Shaping a minibinder against a DUF4878 protein

The starting design is a helical minibinder of 94 residues, set against a DUF4878 domain-containing protein from a Poribacteria bacterium. All structures and effects on binding described here are inferred by computation, not observed in experiments.

Target sequence: MKPRYLLLSILLILACSNRNTPQAVCEDFIYNYYQRADQTAALQLSHALAAEKLTDEIARVSEVRTPGQQVDEMPKIEYELIGKEEESTHVLFNYKLTIEIRGATTHTRKVVIQTEQIDGRWKVVNFDEY

Starting design: GVEEIIEEIEELLKEVVETGDKEIEKELIKTILEALDIALSLSEEQKEKLMDAMEMAIIRVLFLPLIIVPTSDGSDEKDVEYLKRFARKALRRQ

Modelled complex:
Amino acid sequence: MKPRYLLLSILLILACSNRNTPQAVCEDFIYNYYQRADQTAALQLSHALAAEKLTDEIARVSEVRTPGQQVDEMPKIEYELIGKEEESTHVLFNYKLTIEIRGATTHTRKVVIQTEQIDGRWKVVNFDEY
Amino acid sequence: GVEEIIEEIEELLKEVVETGDKEIEKELIKTILEALDIALSLSEEQKEKLMDAMEMAIIRVLFLPLIIVPTSDGSDEKDVEYLKRFARKALRRQ
């Protein structure tokens, strides 16, 4: 392997391993909250209003099912970044979610996710569907 | 009327949560389908009340992520048909 390819490989590995960025936190939030329906795991990535919303939601959902419980026929949810707005204290992301149930029609929703850095860690501080 | 369907959904959901009885769960899914059959013919106020009442039942028996559950501001035909297909599929698995 030529030295320049080894260096490129190392840089790619390092880039893939950094999950403490605004976008990586959003992707992890979408994975846990939307793709896995795991509000408890999503809460770990959250702060402020997002954490308050998830805490309230966990309490409501726990009356009827175990959070994060999976079934074979769960919808497949894909996401696409459609907008990003960087500000001095926060980064705001817009995603298009595509919801697909096997043998059924595709449905789409949009979500806005707001992140802020809290004690050196990026967190989701709010999210809304529109 | 719609109030009777809402009361039935609430009662069936309570029984399903308390007992886990598969026959009661089937009845709840059938009642959800009945509610969805009339949802588009309801006033916006009635539709909102019906969807609010069904939210926890849908989560319990259909295991849908909350983003897929119809909101009080979204009651278009596409959302209703989506839920009906999912509910029919869940009923066949029973």

The binder's L13 and V17, in helix 1, and M56 and R60, in helix 3, gather around target V64, while binder E55 forms a salt bridge with target R60. The following loop and helix 4 spread over target Y34, A37, V71 and P75. Helix 5 rests Y82 and F86 against target I101.

The first design makes the change V69Q in helix 4 and is far inferior to the start by the score. The valine only grazes target R109, yet with glutamine the binder has no reliable predicted placement. So light a contact does not explain so large a loss.

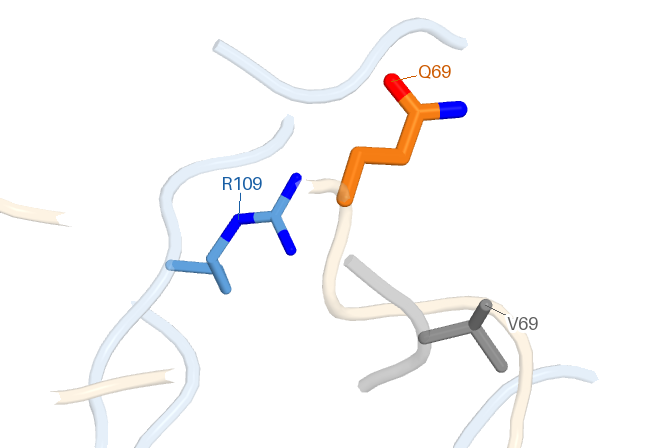
Binder change V69Q near target R109, overlaid on the earlier pose, with the old side chain gray, the new one orange and the target blue. Dashes in these pictures mark polar contacts in a single prediction; the text goes by what most predictions agree on, which may be fewer bonds.

M56E, in helix 3, is inferior by the score. Methionine lies against target R60 and V64, whereas the glutamate design finds no convincing pose. An acid might seem a good partner for the arginine, but the nonpolar cover that methionine gives this patch probably matters more.

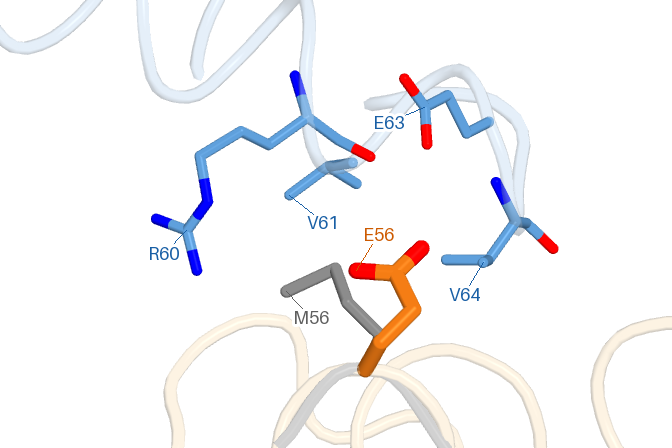
Binder change M56E, overlaid on the earlier pose, with target R60, V61, E63 and V64.

With T71E in helix 4, the design is far inferior by the score. Threonine just brushes target R109, and after the change the binder cannot be placed with confidence. The cause is unclear, but a nearby positive charge is evidently no guarantee that glutamate will fit.

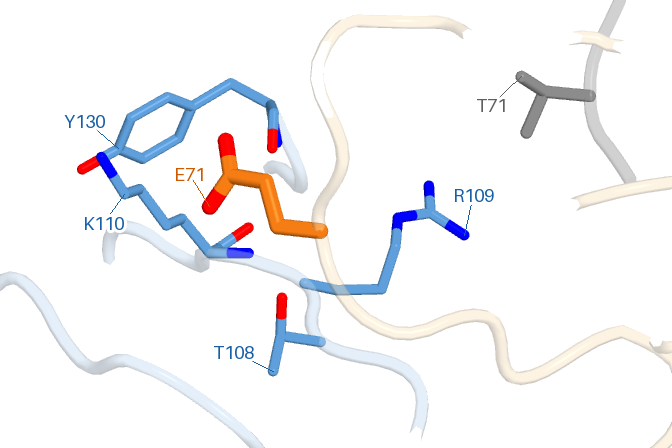
Binder change T71E, overlaid on the earlier pose, with target T108, R109, K110 and Y130.

Pairing R60L in helix 3 with R85H in helix 5 gives a design inferior by the score. Binder R60 leans on target V64 and hydrogen bonds to its backbone, while binder R85 only skims target A104 and T105. The new pose is uncertain. Leucine's inability to supply that side-chain bond is a plausible cause, though the two changes cannot be separated.

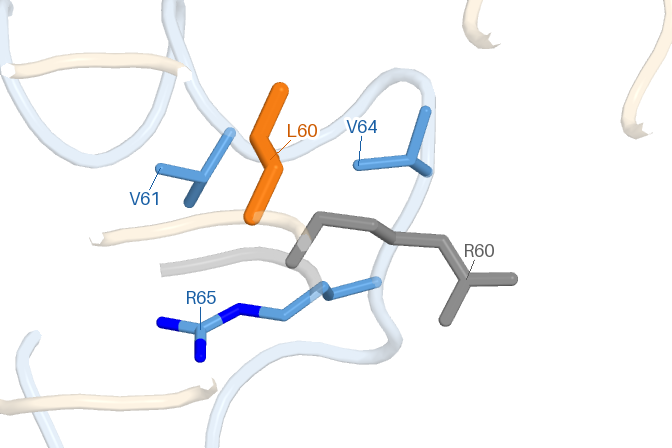
Binder change R60L with target V61, V64 and R65.

S72L, in the loop after helix 4, is far superior by the score and becomes the running best. Serine has no lasting contact, whereas leucine lightly meets target I101 and A104, and the binder shifts. Binder I59 gains a backbone hydrogen bond to target Q69, and binder I67 and I68 reach target A37 and E73, respectively. In exchange, binder P65 leaves target P75, binder F86 leaves target I101, and binder I67 loses its backbone bond to target R109. Leucine suits its nonpolar neighbors, but the gain may owe more to this reseating than to its own contacts.

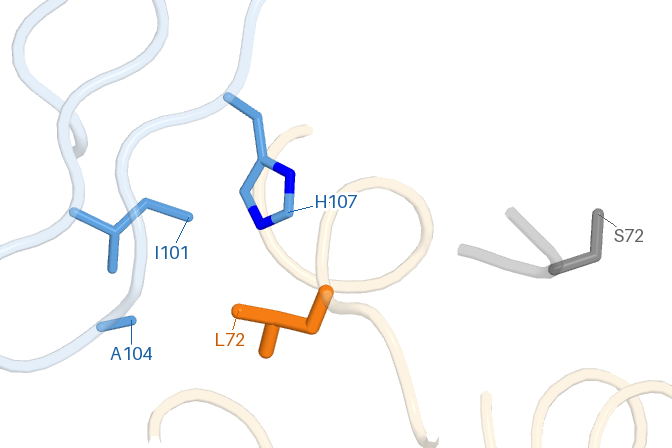
Binder change S72L with target I101, A104 and H107, the earlier binder overlaid on the new pose.

Next door, D73N is inferior to the new running best by the score. Aspartate makes glancing contact with target H107, which asparagine does not maintain. The negative charge may help near the histidine, although the evidence is thin.

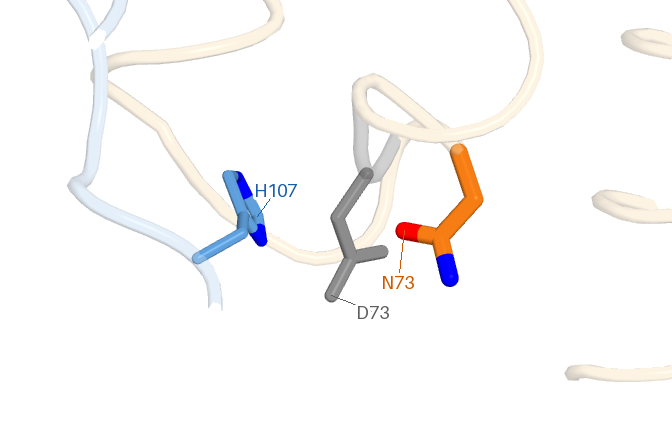
Binder change D73N with target H107.

The design carrying L62P, at the end of helix 3, is far inferior by the score. Leucine hardly reaches target D72, but proline leaves the binder without a dependable pose. Proline lacks an amide hydrogen and restricts the backbone, so it probably distorts the turn leading into the interface loop.

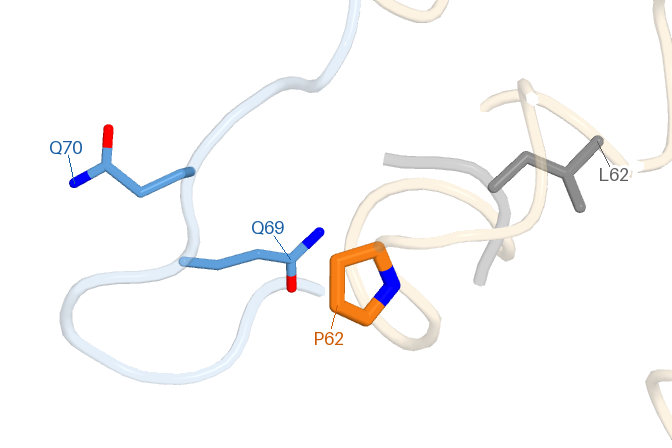
Binder change L62P, overlaid on the earlier pose, with target Q69 and Q70.

Together, F63G in the loop after helix 3 and F86Q in helix 5 are superior by the score, and both join S72L in the running best. Binder F63 lies against target Q69 and D72, and its backbone hydrogen bonds to that of D72. Glycine gives up the packing but keeps the bond. At binder position 86, packing against target E73 dwindles to a light touch, and binder I67 and I68 also shed contacts. These polar target residues may be poor partners for aromatic rings, or glycine may relax the loop. Neither change can be credited alone.

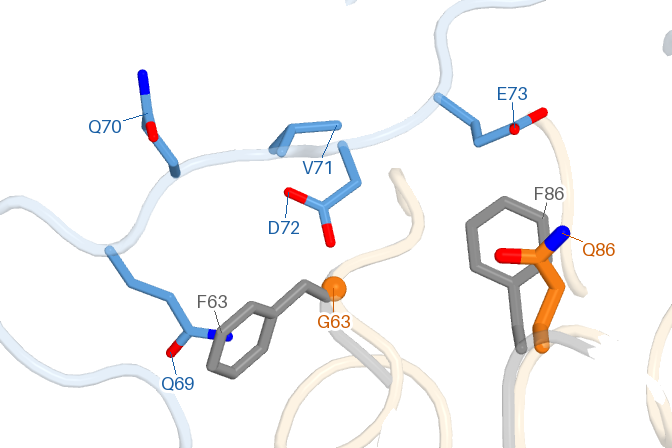
Binder changes F63G and F86Q with target Q69, Q70, V71, D72 and E73.

The next design combines V17Y in helix 1 with K78L in helix 5 and is far inferior by the score. Valine sits against target V64, while tyrosine only grazes target E63. Leucine settles on target A104, which lysine merely skims, but the salt bridge to target R60 disappears, as do the backbone bonds from binder I59 and G63 to target Q69 and D72. One reading is that tyrosine is too bulky for the cluster around target V64, though leucine may share the blame.

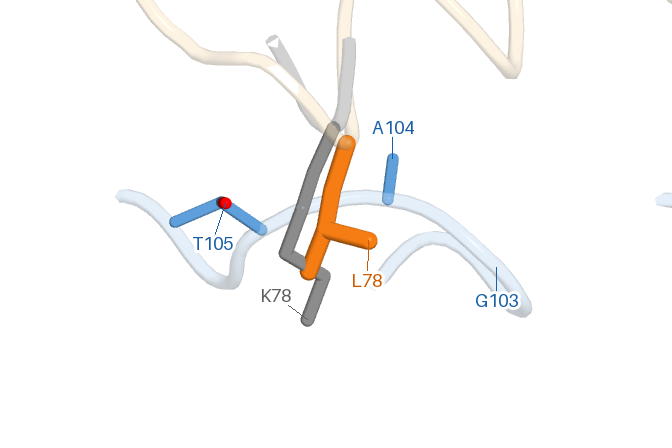
Binder change K78L with target G103, A104 and T105.

L66P in helix 4, made with L72H in the following loop, is inferior by the score. Binder L66 spans target E57 and V61, whereas proline reaches only V61. Binder L72, which rests on target I101 in the running best, gives way to a histidine with no persistent partner. Either loss of packing could account for the result.

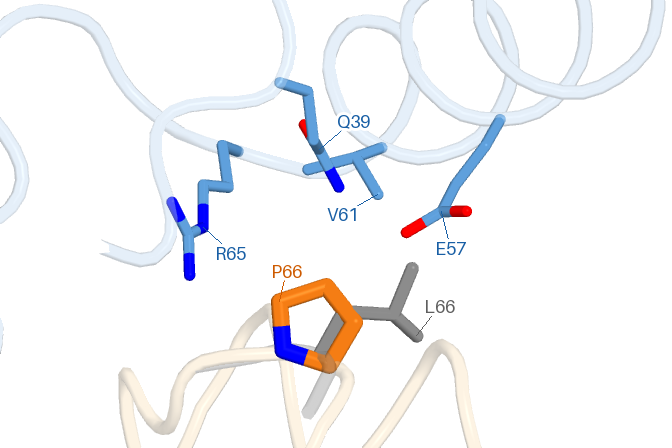
Binder change L66P with target Q39, E57, V61 and R65.

A design with M56D in helix 3 and G63Y in the adjoining loop comes out inferior by the score. Aspartate replaces methionine's packing against target R60 with a salt bridge and still touches target V64. Tyrosine keeps the backbone bond to target D72 and adds contact with target Q69. Nearby contacts rearrange, however: despite gains at target V64 and T66, binder V17 leaves target V64 and binder R60 loses its backbone bond to target Q69. The result fits the earlier hints against an acid at binder position 56 and a ring at 63, without distinguishing them.

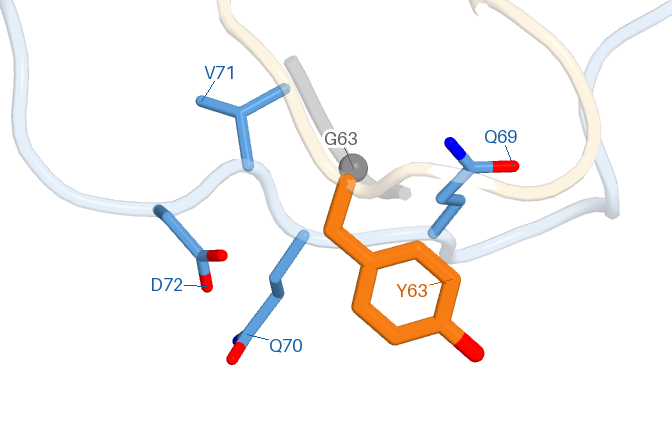
Binder change G63Y with target Q69, Q70, V71 and D72.

K78Q, in helix 5, is about level with the running best by the score and is not kept. Lysine skims the target loop from G103 to T105, and glutamine forms a hydrogen bond to T105. Such a bond may add little because both partners must give up bonds to water to make it.

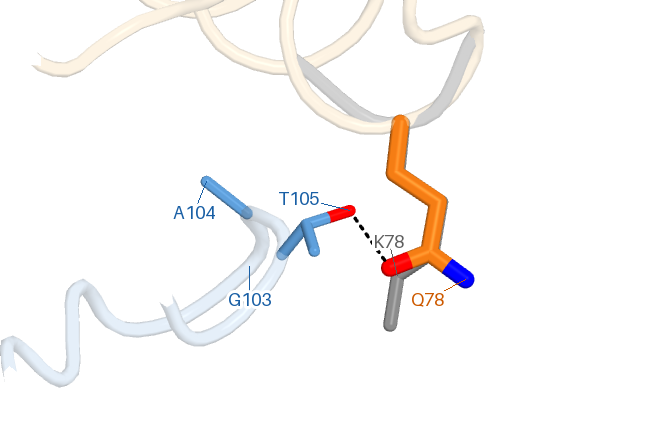
Binder change K78Q with target G103, A104 and T105.

Making I59V in helix 3 and L64K in the next loop leaves the score essentially unchanged, and the running best stands. Valine preserves isoleucine's contact with target R65 and its backbone bond to target Q69. Lysine retains leucine's backbone bond to target R65 and adds a salt bridge to target D72. Further contacts appear at target A37, T105 and H107, yet the longer list brings no clear gain in predicted binding.

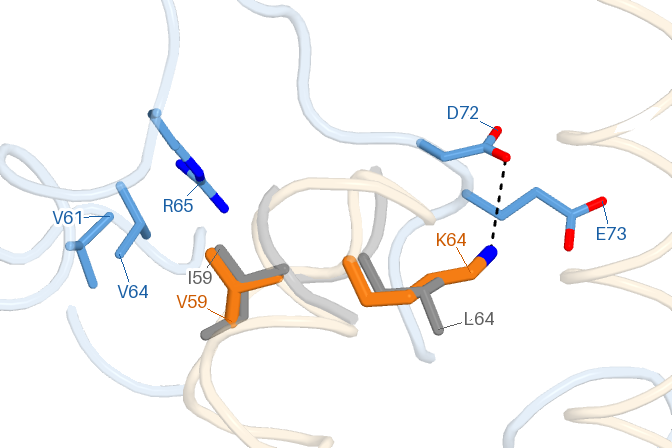
Binder changes I59V and L64K with target V61, V64, R65, D72 and E73.

G63P in that loop, combined with I68M in helix 4, is inferior by the score. Proline keeps the backbone bond to target D72 and also presses against it, while methionine meets target P75 and I101 as isoleucine does. Binder P65 gains target P75, and binder I67 moves from target Y33 to P75 and I77. These contacts offer no clear explanation, though a stiffer loop is one possibility.

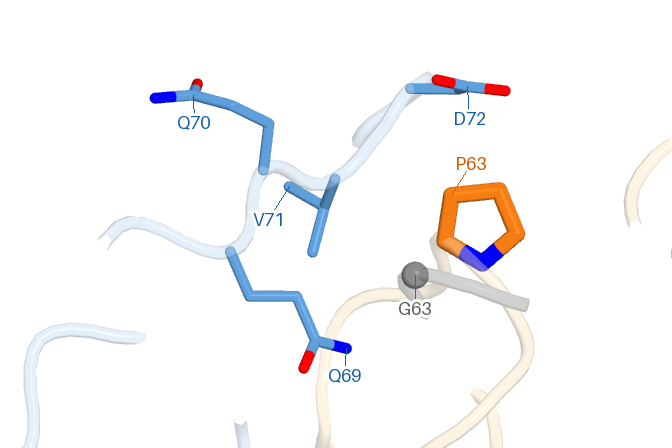
Binder change G63P with target Q69, Q70, V71 and D72.

By the score, P65I, just before helix 4, is far inferior. Proline rests against target V71, and with isoleucine no trustworthy pose emerges. Both side chains are nonpolar, so proline's contribution is probably the backbone shape it imposes at the entrance to the helix.

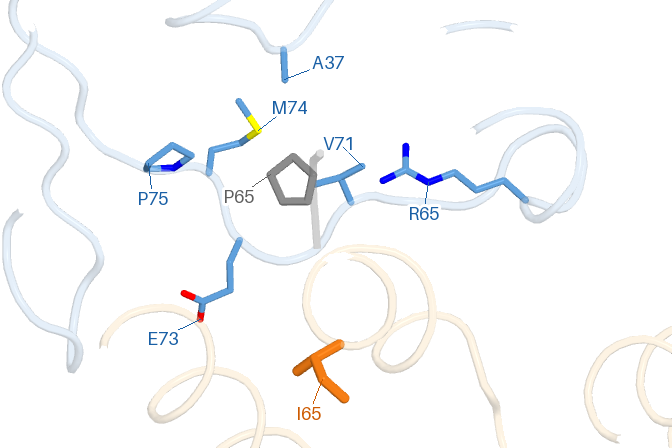
Binder change P65I, overlaid on the earlier pose, with target A37, R65, V71, E73, M74 and P75.

K78N, in helix 5, roughly ties the running best by the score and is not carried forward. Like glutamine, asparagine replaces lysine's faint contacts with a hydrogen bond to target T105, and binder I67 and I68 regain target A37 and E73. The two amides suggest that this position tolerates several polar side chains without much preference.

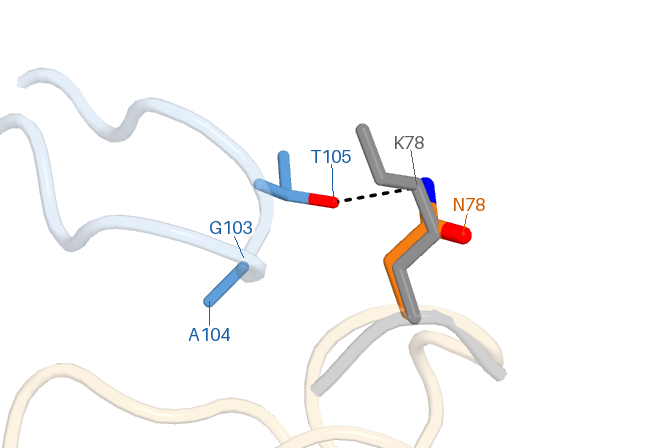
Binder change K78N with target G103, A104 and T105.

The combination of V17W in helix 1 and Y82M in helix 5 is inferior by the score. Tryptophan trades valine's contact with target V64 for packing against target E63 and a hydrogen bond to its backbone. Binder Y82 hydrogen bonds to target E73 and covers target I101 through A104. Methionine still touches E73, G103 and A104 but loses the bond, along with I101 and R102. Both large rings tried at binder position 17 thus miss target V64, although here the loss of tyrosine could matter as much.

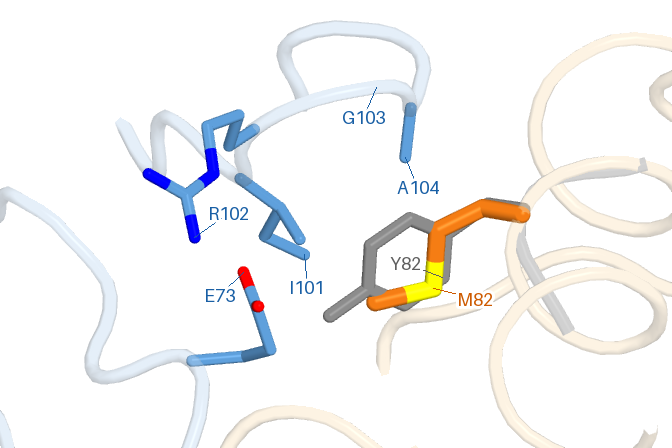
Binder change Y82M with target E73, I101, R102, G103 and A104.

R85L, also in helix 5, makes little difference to the score, so the running best is retained. Arginine donates a hydrogen bond to the backbone of target G103, while leucine makes no regular contact. That bond appears dispensable, perhaps because holding a flexible side chain still costs about what the bond returns.

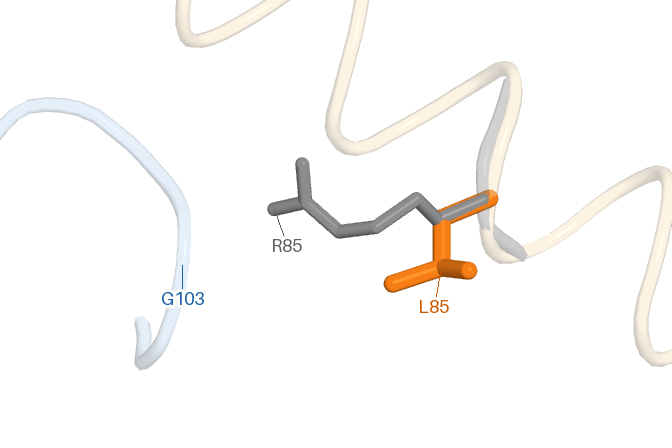
Binder change R85L with target G103.

With L62M in helix 3 and G74L in the loop after helix 4, the design is superior by the score and becomes the running best. Methionine, like leucine, only brushes target D72, and neither residue at binder position 74 holds a contact with the target. The contacts do not explain the gain, which could come from either change or both.

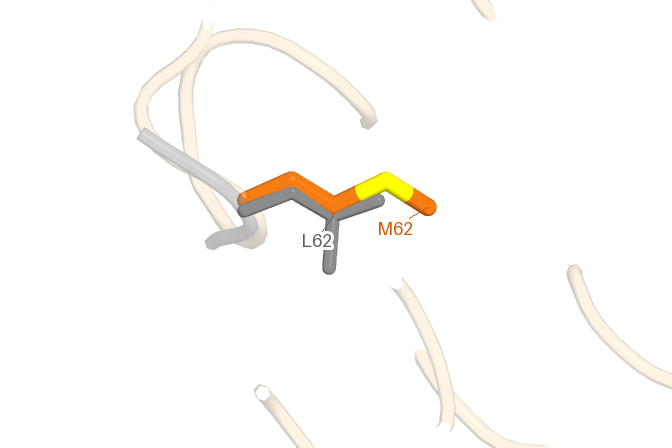
Binder change L62M, with no target residue near enough to be drawn.

The best design overall carries L62M, F63G, S72L, G74L and F86Q. It is far superior to the start by the score, and its interface is predicted with confidence.

Final design: GVEEIIEEIEELLKEVVETGDKEIEKELIKTILEALDIALSLSEEQKEKLMDAMEMAIIRVMGLPLIIVPTLDLSDEKDVEYLKRQARKALRRQ

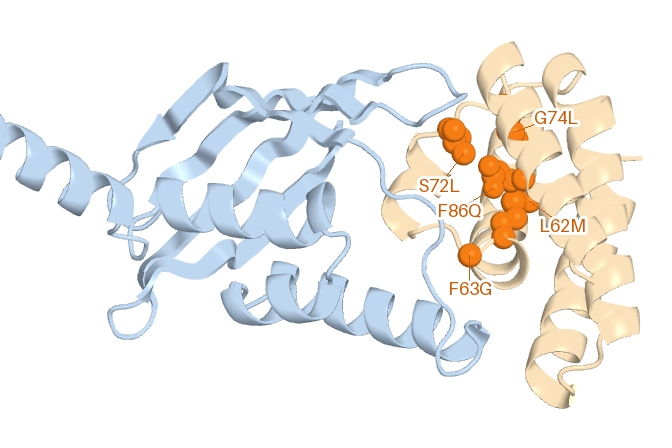
The whole final complex, with the target pale blue, the binder pale orange and the side chains that differ from the start as orange spheres.

The predictions favor a binder that surrounds target V61 and V64 with nonpolar side chains, here L13, V17, M56, I59 and L66. At the edge of this patch, binder E55 pairs with target R60, and binder R60 bonds to the backbone of target V64. Backbone hydrogen bonds from binder positions 59, 60, 63 and 64 hold the target loop at R65, Q69 and D72, with proline preferred at binder position 65 and glycine at 63 in the best designs. Farther along, binder I67 covers target Y34 and A37, and the region around target I101 appears to suit the hydrophobic surfaces of binder I68, L72 and Y82. Binder T71, D76 and D79 add hydrogen bonds to target T105, H107 and R109.

The predictions disfavor glutamate at binder positions 56 and 71, proline at 62, isoleucine at 65, glutamine at 69 and asparagine at 73. Large rings at 17 and 63, and replacing the leucines at 66 and 72, also look unfavorable, though that evidence comes from paired changes. Polar contacts gained or lost at binder positions 64, 78 and 85 matter little, so the predictions give priority to preserving the nonpolar packing and the shape of the binder's loop.